# Fitting an antibody to a charged loop on a ParB/Sulfiredoxin domain

How can one binder accommodate greasy side chains, exposed backbone and charges of both signs within a few residues? That is the problem posed by this site on a ParB/Sulfiredoxin domain-containing protein from Bacillota, where a chemically mixed loop lies beside a basic helical segment.

Target: MRVQQVDIEEIIFIKKDYRKSMYESIKRIGLSFPIKVVIEDGKYYCQDGHKRLSAIMDMKEEEIYFKRRKINIIVMNNGNSRSNDCWRSKNMH

Starting antibody Fv: VH: EVQLVQSGAEVKKPGSSVKVSCKASGYTFTDYYISWVRQAPGQGLEWMGVISPKYGVTNYAQKFQGRVTITADESTSTAYMELSSLRSEDTAVYYCARSPISSANVLEYWGQGTLVTVSS VL: NFMLTQPHSVSESPGKTVTISCTRSSGSISKDQVQWYQQRPGSAPTTVIYEDSNRFSGVPDRFSGSIDSSSNSASLTISGLKTEDEADYYCQSDENVTDDIVFGGGTKLTVL

In silico complex, binder last:
Amino acid sequence: MRVQQVDIEEIIFIKKDYRKSMYESIKRIGLSFPIKVVIEDGKYYCQDGHKRLSAIMDMKEEEIYFKRRKINIIVMNNGNSRSNDCWRSKNMH
Amino acid sequence: EVQLVQSGAEVKKPGSSVKVSCKASGYTFTDYYISWVRQAPGQGLEWMGVISPKYGVTNYAQKFQGRVTITADESTSTAYMELSSLRSEDTAVYYCARSPISSANVLEYWGQGTLVTVSS
Amino acid sequence: NFMLTQPHSVSESPGKTVTISCTRSSGSISKDQVQWYQQRPGSAPTTVIYEDSNRFSGVPDRFSGSIDSSSNSASLTISGLKTEDEADYYCQSDENVTDDIVFGGGTKLTVL
């Protein structure tokens, strides 16, 4: 199994509120777990980790951002992207 | 005058699917999120998920992962929620609601609700 | 994985003040924002309070929201109660680990 890195600007996600303790933890030590994404039409769509991505995006004005913007991801959809029901119900990652 | 107008009530059999629409007006559709919440008869509110109409990205409640699909059509300013493998406990009023792009956690304006009845 | 616990019902007379509590079972209530919704019988919910204490557009100033860290709870306070305030009230906050939104069980307010 291989963890990819992508720039946060390549990941499409929903802005969520997050705990300040999450922000400070990610700022200090980075992500503990990869962000789960699917690929559709050559774009990365967040499936799990919207809060964590929201916290990192709010670090844009901080010096550490240049390090934190590189996101480890796991791609969840390895097959055909025509049916969300198929891959979602059988997702093992 | 923000408005979210939902499709009419539906009666469905167990095992089938339902697709509820939510037509938005009075604002720029792609500048906000659309969330879906349901309420079983005599029960509380239950969040189902949210979509960004601009990008098509979704966040589904863990309970509904694998059964719910939320989509949006920019050209008609309409969001959709489809729930599959219906059971009697899916009988509920389904609401759409607008969320600010600054936080999907806030539900601002609500649609009128759509009753979905699942019976044999 | 937390719950937001509200009393099942509260009642009070017109002109008086009522407070509806919303207690979080784990994790700090003060670290995640709390919303409040009103649902009159037969109607869709409407938004009363967002982000702990801000009144949504058109909401009278007799509605207020607050956070009490010591009891790990949020409160909706309604002063000068009117008969039209009779409704179900729901608090809402976030799951601290997942991206899920969590509602309280709801409180039926009766104005006697």

All structures and outcomes here are computed predictions rather than measurements, and real binding may differ. H: and L: mark the antibody's heavy and light chains, target residues have no prefix, and numbering is sequential along each chain.

## 1. L:Q33Y and L:V97I

What happens when L:Q33Y and L:V97I enlarge side chains in CDR-L1 and CDR-L3?

Predicted binding is much stronger, and this becomes the working design. L:Gln33 only grazes Asp17, whereas tyrosine lies against Asp17, Tyr18 and Arg19, plausibly because a ring offers the loop a broad surface. L:Ile97 brushes the target's Phe33 and Arg52, where valine has no lasting contact. The pose also shifts, so neither mutation can claim sole credit.

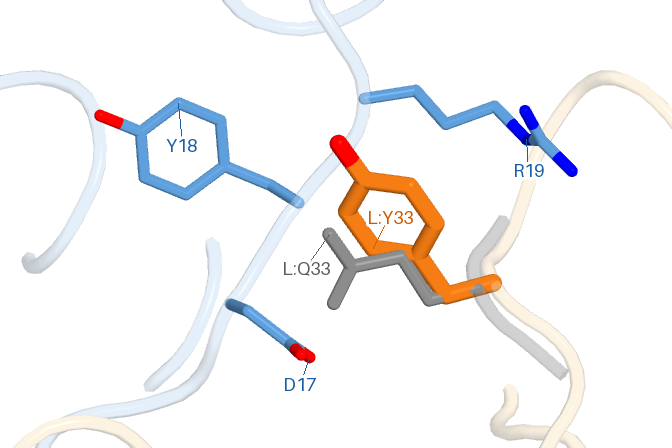
L:Q33Y beside Asp17, Tyr18 and Arg19, with the old side chain overlaid in gray, the new one orange and target residues blue. Throughout, dashed lines are the polar contacts of just the one model drawn; the text counts only contacts that most of the models share.

## 2. L:K31G and L:D94E

How does the design respond to L:K31G with L:D94E?

It ranks lower, and both are dropped. Glutamate keeps L:Asp94's salt bridge to Lys51 and its proximity to the like-charged Asp17, while position 31 still skims Arg19. These contacts do not explain the decline.

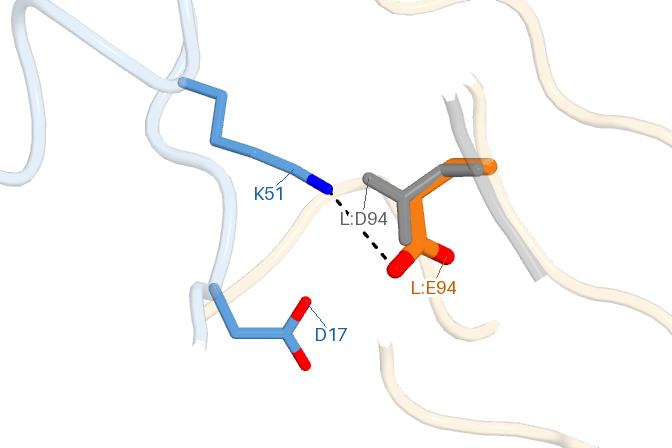
L:D94E with Asp17 and Lys51.

## 3. L:S30G and L:K31D

What follows from L:S30G and the charge reversal L:K31D in CDR-L1?

The modelled interface improves, and both carry forward. L:Gly30 preserves serine's backbone hydrogen bond to Arg19. L:Asp31 lightly touches Lys51 as well as Arg19, and L:Asn96 gains contact with Met22. An acid probably suits these basic neighbors better than lysine does, though glycine may contribute.

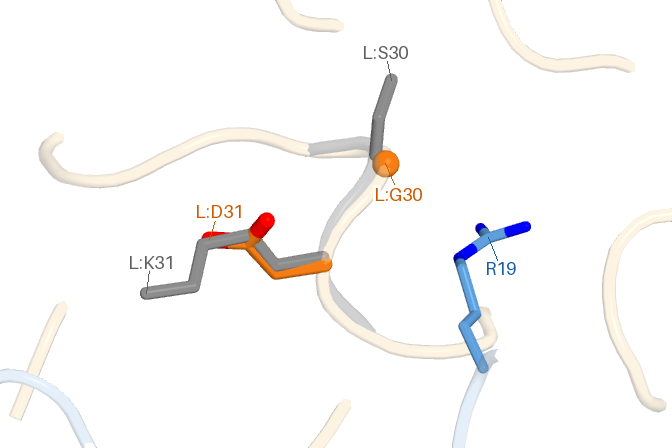
L:S30G and L:K31D near Arg19, with the old binder overlaid.

## 4. L:D32L and L:D94N

What is the effect of neutralizing two acids through L:D32L and L:D94N?

The variant is predicted to bind more weakly and is set aside. Both aspartates form salt bridges with Lys51. In the shifted pose, leucine rests against Asp17 through Arg19, and asparagine offers Lys51 a neutral hydrogen bond. The added packing apparently cannot repay the lost charge pairing.

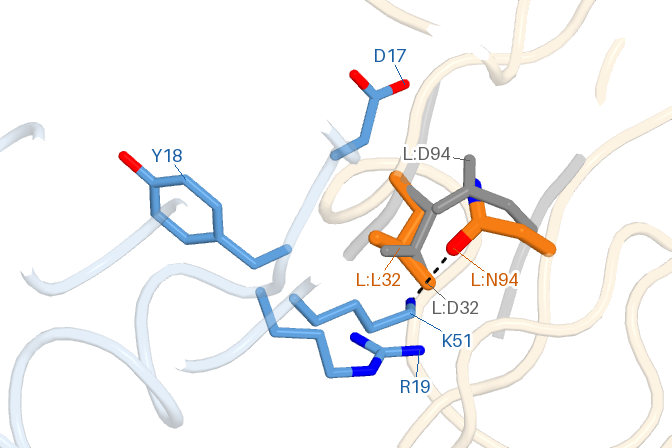
L:D32L and L:D94N with Asp17, Tyr18, Arg19 and Lys51, the old binder overlaid.

## 5. H:A104S and H:N105D

How does CDR-H3 fare with H:A104S and H:N105D?

The modelled interface deteriorates sharply, so neither stays. Serine retains alanine's backbone hydrogen bond with Lys15 but loses its packing against Lys16. Aspartate gains a salt bridge to Lys16, yet puts negative charge beside Asp17, whose side chain hydrogen-bonds with H:Asn105. Repulsion may contribute, as may the lost bonds from H:Asn59 to Lys16 and H:Gln62 to Asp48.

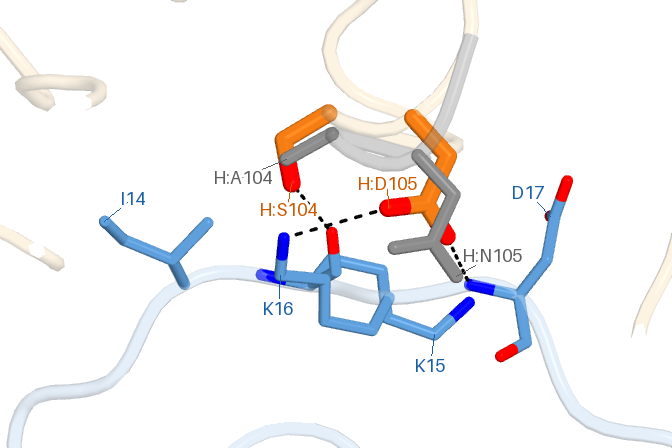
H:A104S and H:N105D alongside Ile14 through Asp17.

## 6. H:T58M and H:N105E

What about H:T58M in CDR-H2 together with H:N105E?

This pair ranks far lower and is discarded. No reliable pose emerges, so only the old contacts offer clues. H:Thr58 is peripheral, whereas H:Asn105 touches Lys16 and bonds to Asp17. An acid beside Asp17 is again a suspect, although methionine cannot be cleared.

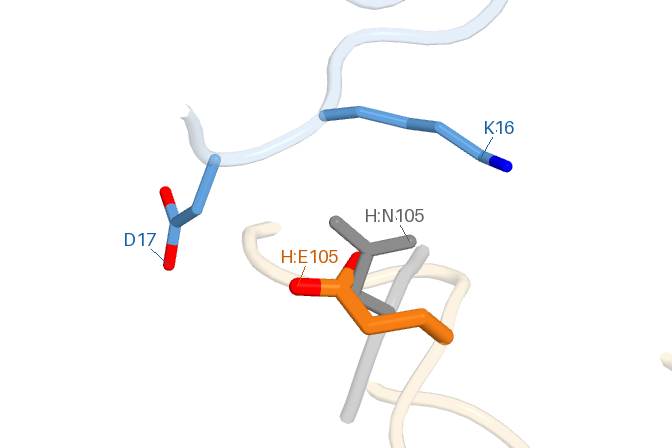
H:N105E with Lys16 and Asp17.

## 7. H:Y33V and H:V57F

What if H:Y33V removes a ring from CDR-H1 while H:V57F adds one to CDR-H2?

The exchange is computed to be highly unfavorable, with no dependable pose, and is rejected. H:Tyr33 covers Ile14 and hydrogen-bonds to the Lys15 backbone, while H:Val57 nestles against Ile12, Phe13, Ile14 and Tyr45. Shrinking the first may leave a gap, and enlarging the second may crowd this hydrophobic patch.

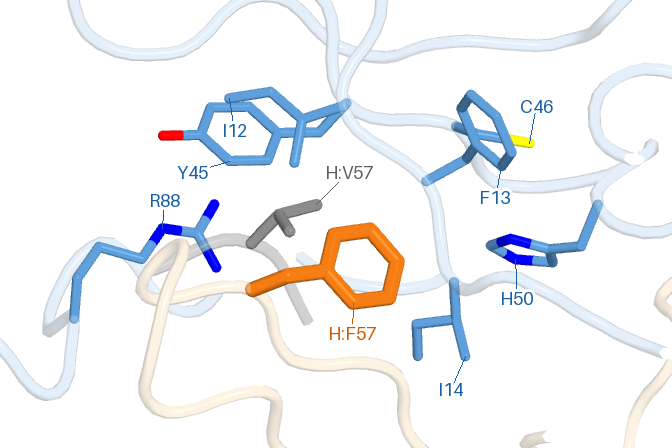
H:V57F with nearby residues including Ile12, Phe13, Ile14 and Tyr45.

## 8. H:A104V and L:Y33H

Where do H:A104V and L:Y33H leave the design?

Predicted binding is much weaker, so the working design stands. The variant's placement is uncertain. Branched valine might obstruct H:Ala104's close approach to the Lys15 backbone, and histidine offers Asp17 through Arg19 a smaller, more polar ring than tyrosine.

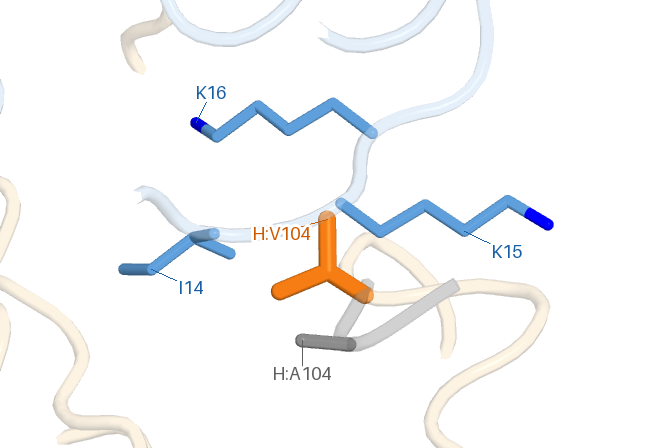
H:A104V with Ile14, Lys15 and Lys16.

## 9. H:V106I and L:Y33F

What comes of adding a carbon with H:V106I and removing a hydroxyl with L:Y33F?

The variant is predicted to bind more tightly and becomes the working design. Phenylalanine covers the same three loop residues as tyrosine, suggesting that the hydroxyl is dispensable. H:Ile106, like valine, scarcely reaches Asp17. L:Glu51 gains contact with Asp17 while L:Asn96 leaves Met22, and the source of the improvement is unclear.

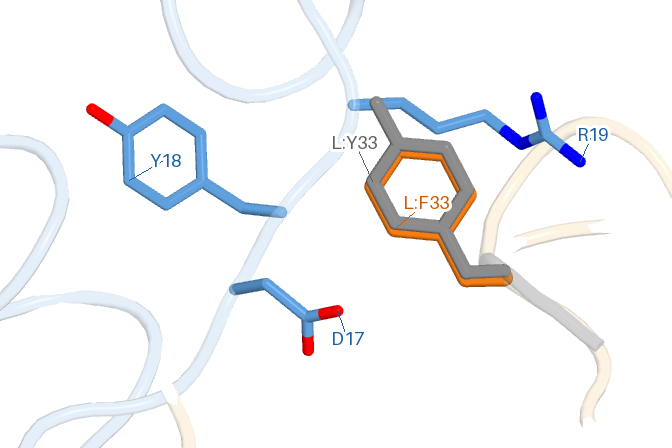
L:Y33F with Asp17, Tyr18 and Arg19.

## 10. H:S52F and L:D32E

How do the larger side chains of H:S52F and L:D32E perform?

They rank much lower and are not kept. Glutamate preserves the Lys51 salt bridge, and phenylalanine, like serine, makes only glancing contact around Ile14. Elsewhere, hydrogen bonds vanish between H:Gln62 and Asp48, L:Asn96 and Lys51, and L:Ile97 and Arg52. The added bulk may disturb the wider fit.

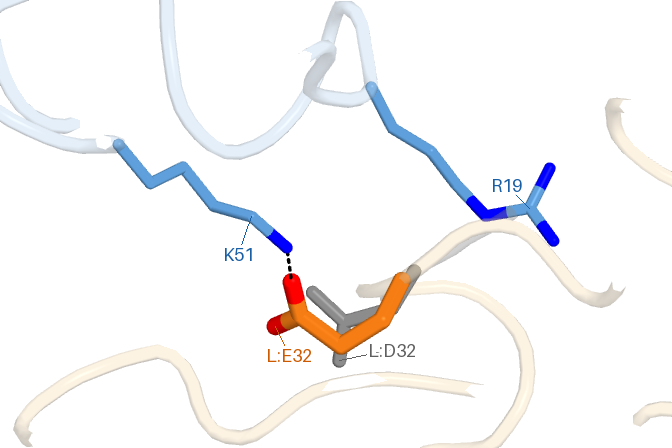
L:D32E with Arg19 and Lys51.

## 11. H:Y33F and H:S102G

What happens when H:Y33F and H:S102G remove two heavy-chain hydroxyls?

The modelled interface deteriorates greatly, and both are dropped. Phenylalanine contacts Ile14 and Lys15 but cannot make tyrosine's hydrogen bond to the Lys15 backbone. Glycine, like serine, skims Lys15 through Asp17. The missing bond is a plausible cause, as is a floppier CDR-H3.

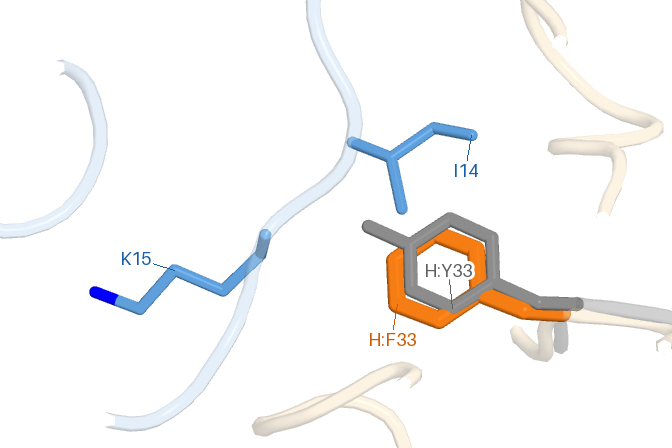
H:Y33F with Ile14 and Lys15.

## 12. H:V50Y and H:I51V

How does CDR-H2 take H:V50Y with H:I51V?

The pair is computed to be very unfavorable and is left behind. Both original residues lie at the edge of contact with Ile14. Tyrosine may be too large there, but without a trustworthy pose this remains conjecture.

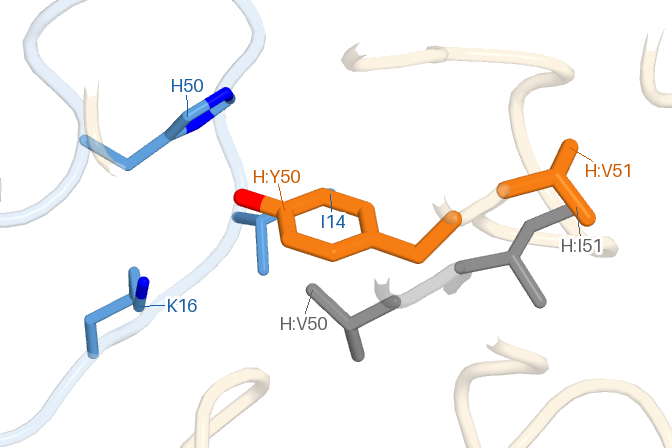
H:V50Y and H:I51V with Ile14, Lys16 and His50.

## 13. L:F33Y and L:I97S

What results from restoring tyrosine through L:F33Y alongside L:I97S?

Predicted binding is far weaker, and neither is adopted. L:Ile97 rests on the target's Phe33 and bonds through its backbone to Arg52, whereas serine holds neither. The pose shifts, and tyrosine's packing is limited to Asp17. Because tyrosine served in earlier working designs, losing the hydrophobic isoleucine seems the likelier cause.

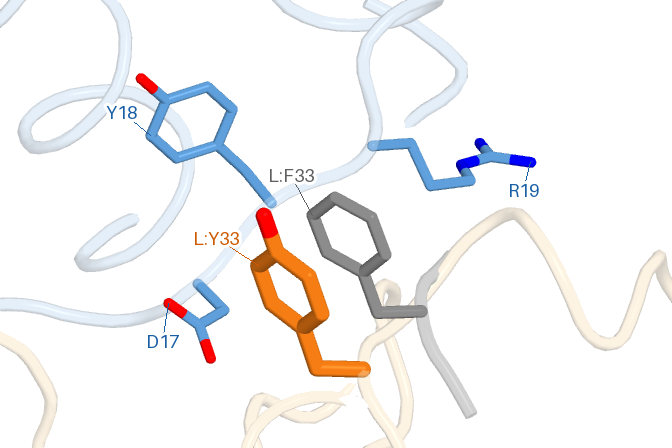
L:F33Y with Asp17, Tyr18 and Arg19.

## 14. H:V57I and L:F33Q

How does H:V57I combine with a return to glutamine, L:F33Q?

The variant ranks far lower, leaving the working design unchanged. Isoleucine keeps valine's hydrophobic partners, but glutamine loses the ring's contacts with Tyr18 and Arg19 as the pose moves. This points toward the missing ring without isolating its effect.

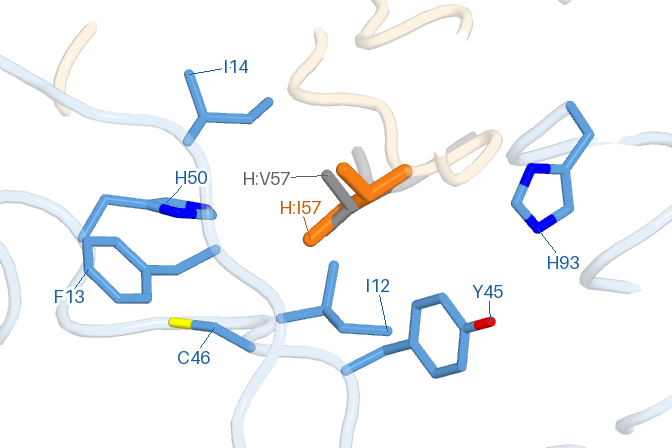
H:V57I with nearby residues including Ile12, Phe13, Ile14 and Tyr45.

## 15. H:G56T and L:D32R

What do H:G56T and the charge reversal L:D32R produce?

The variant is predicted to bind much more weakly, has no well-defined pose and is rejected. Arginine replaces an acid paired with Lys51, so repulsion is plausible. H:Gly56 has no persistent target contact, but threonine could strain its loop.

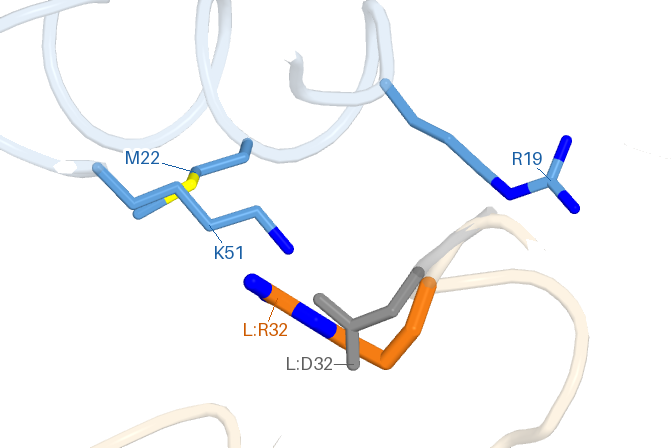
L:D32R laid onto the earlier pose, with Arg19, Met22 and Lys51.

## What the target wants

The best design carries L:S30G, L:K31D, L:Q33F, L:V97I and H:V106I. It ranks far higher than the start, and its interface is confidently predicted.

Final sequence: VH: EVQLVQSGAEVKKPGSSVKVSCKASGYTFTDYYISWVRQAPGQGLEWMGVISPKYGVTNYAQKFQGRVTITADESTSTAYMELSSLRSEDTAVYYCARSPISSANILEYWGQGTLVTVSS VL: NFMLTQPHSVSESPGKTVTISCTRSSGSIGDDFVQWYQQRPGSAPTTVIYEDSNRFSGVPDRFSGSIDSSSNSASLTISGLKTEDEADYYCQSDENITDDIVFGGGTKLTVL

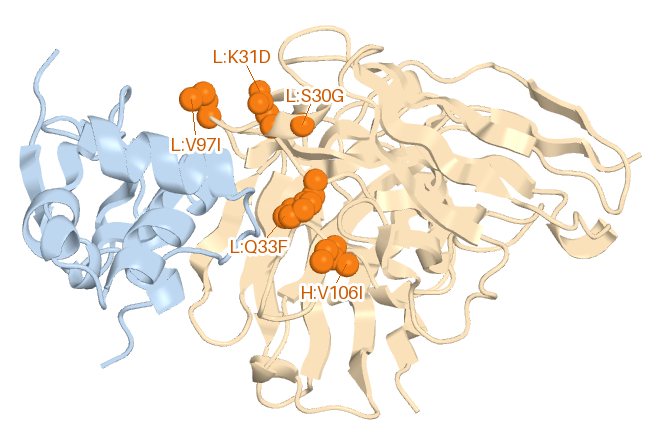
The final complex, with the target pale blue, the binder pale orange and side chains that differ from the start as orange spheres.

Since the mutations come in pairs, preferences at single positions are inferences. On the light chain, the predictions favor a phenyl ring at position 33 against Asp17 through Arg19, and hydrophobic L:Ile97 against the target's Phe33. They also favor short acids, L:Asp32 and L:Asp94, around Lys51, while the unvaried L:Asp99 bonds to the nearby backbone.

On the heavy chain, they favor H:Tyr33 with its hydroxyl bonded to the Lys15 backbone, compact H:Val57 on the hydrophobic patch, small H:Ala104 against the loop and neutral H:Asn105 beside Asp17. They disfavor pairs that add bulk in CDR-H2, put an acid at heavy position 105, or take away Lys51's acidic partners.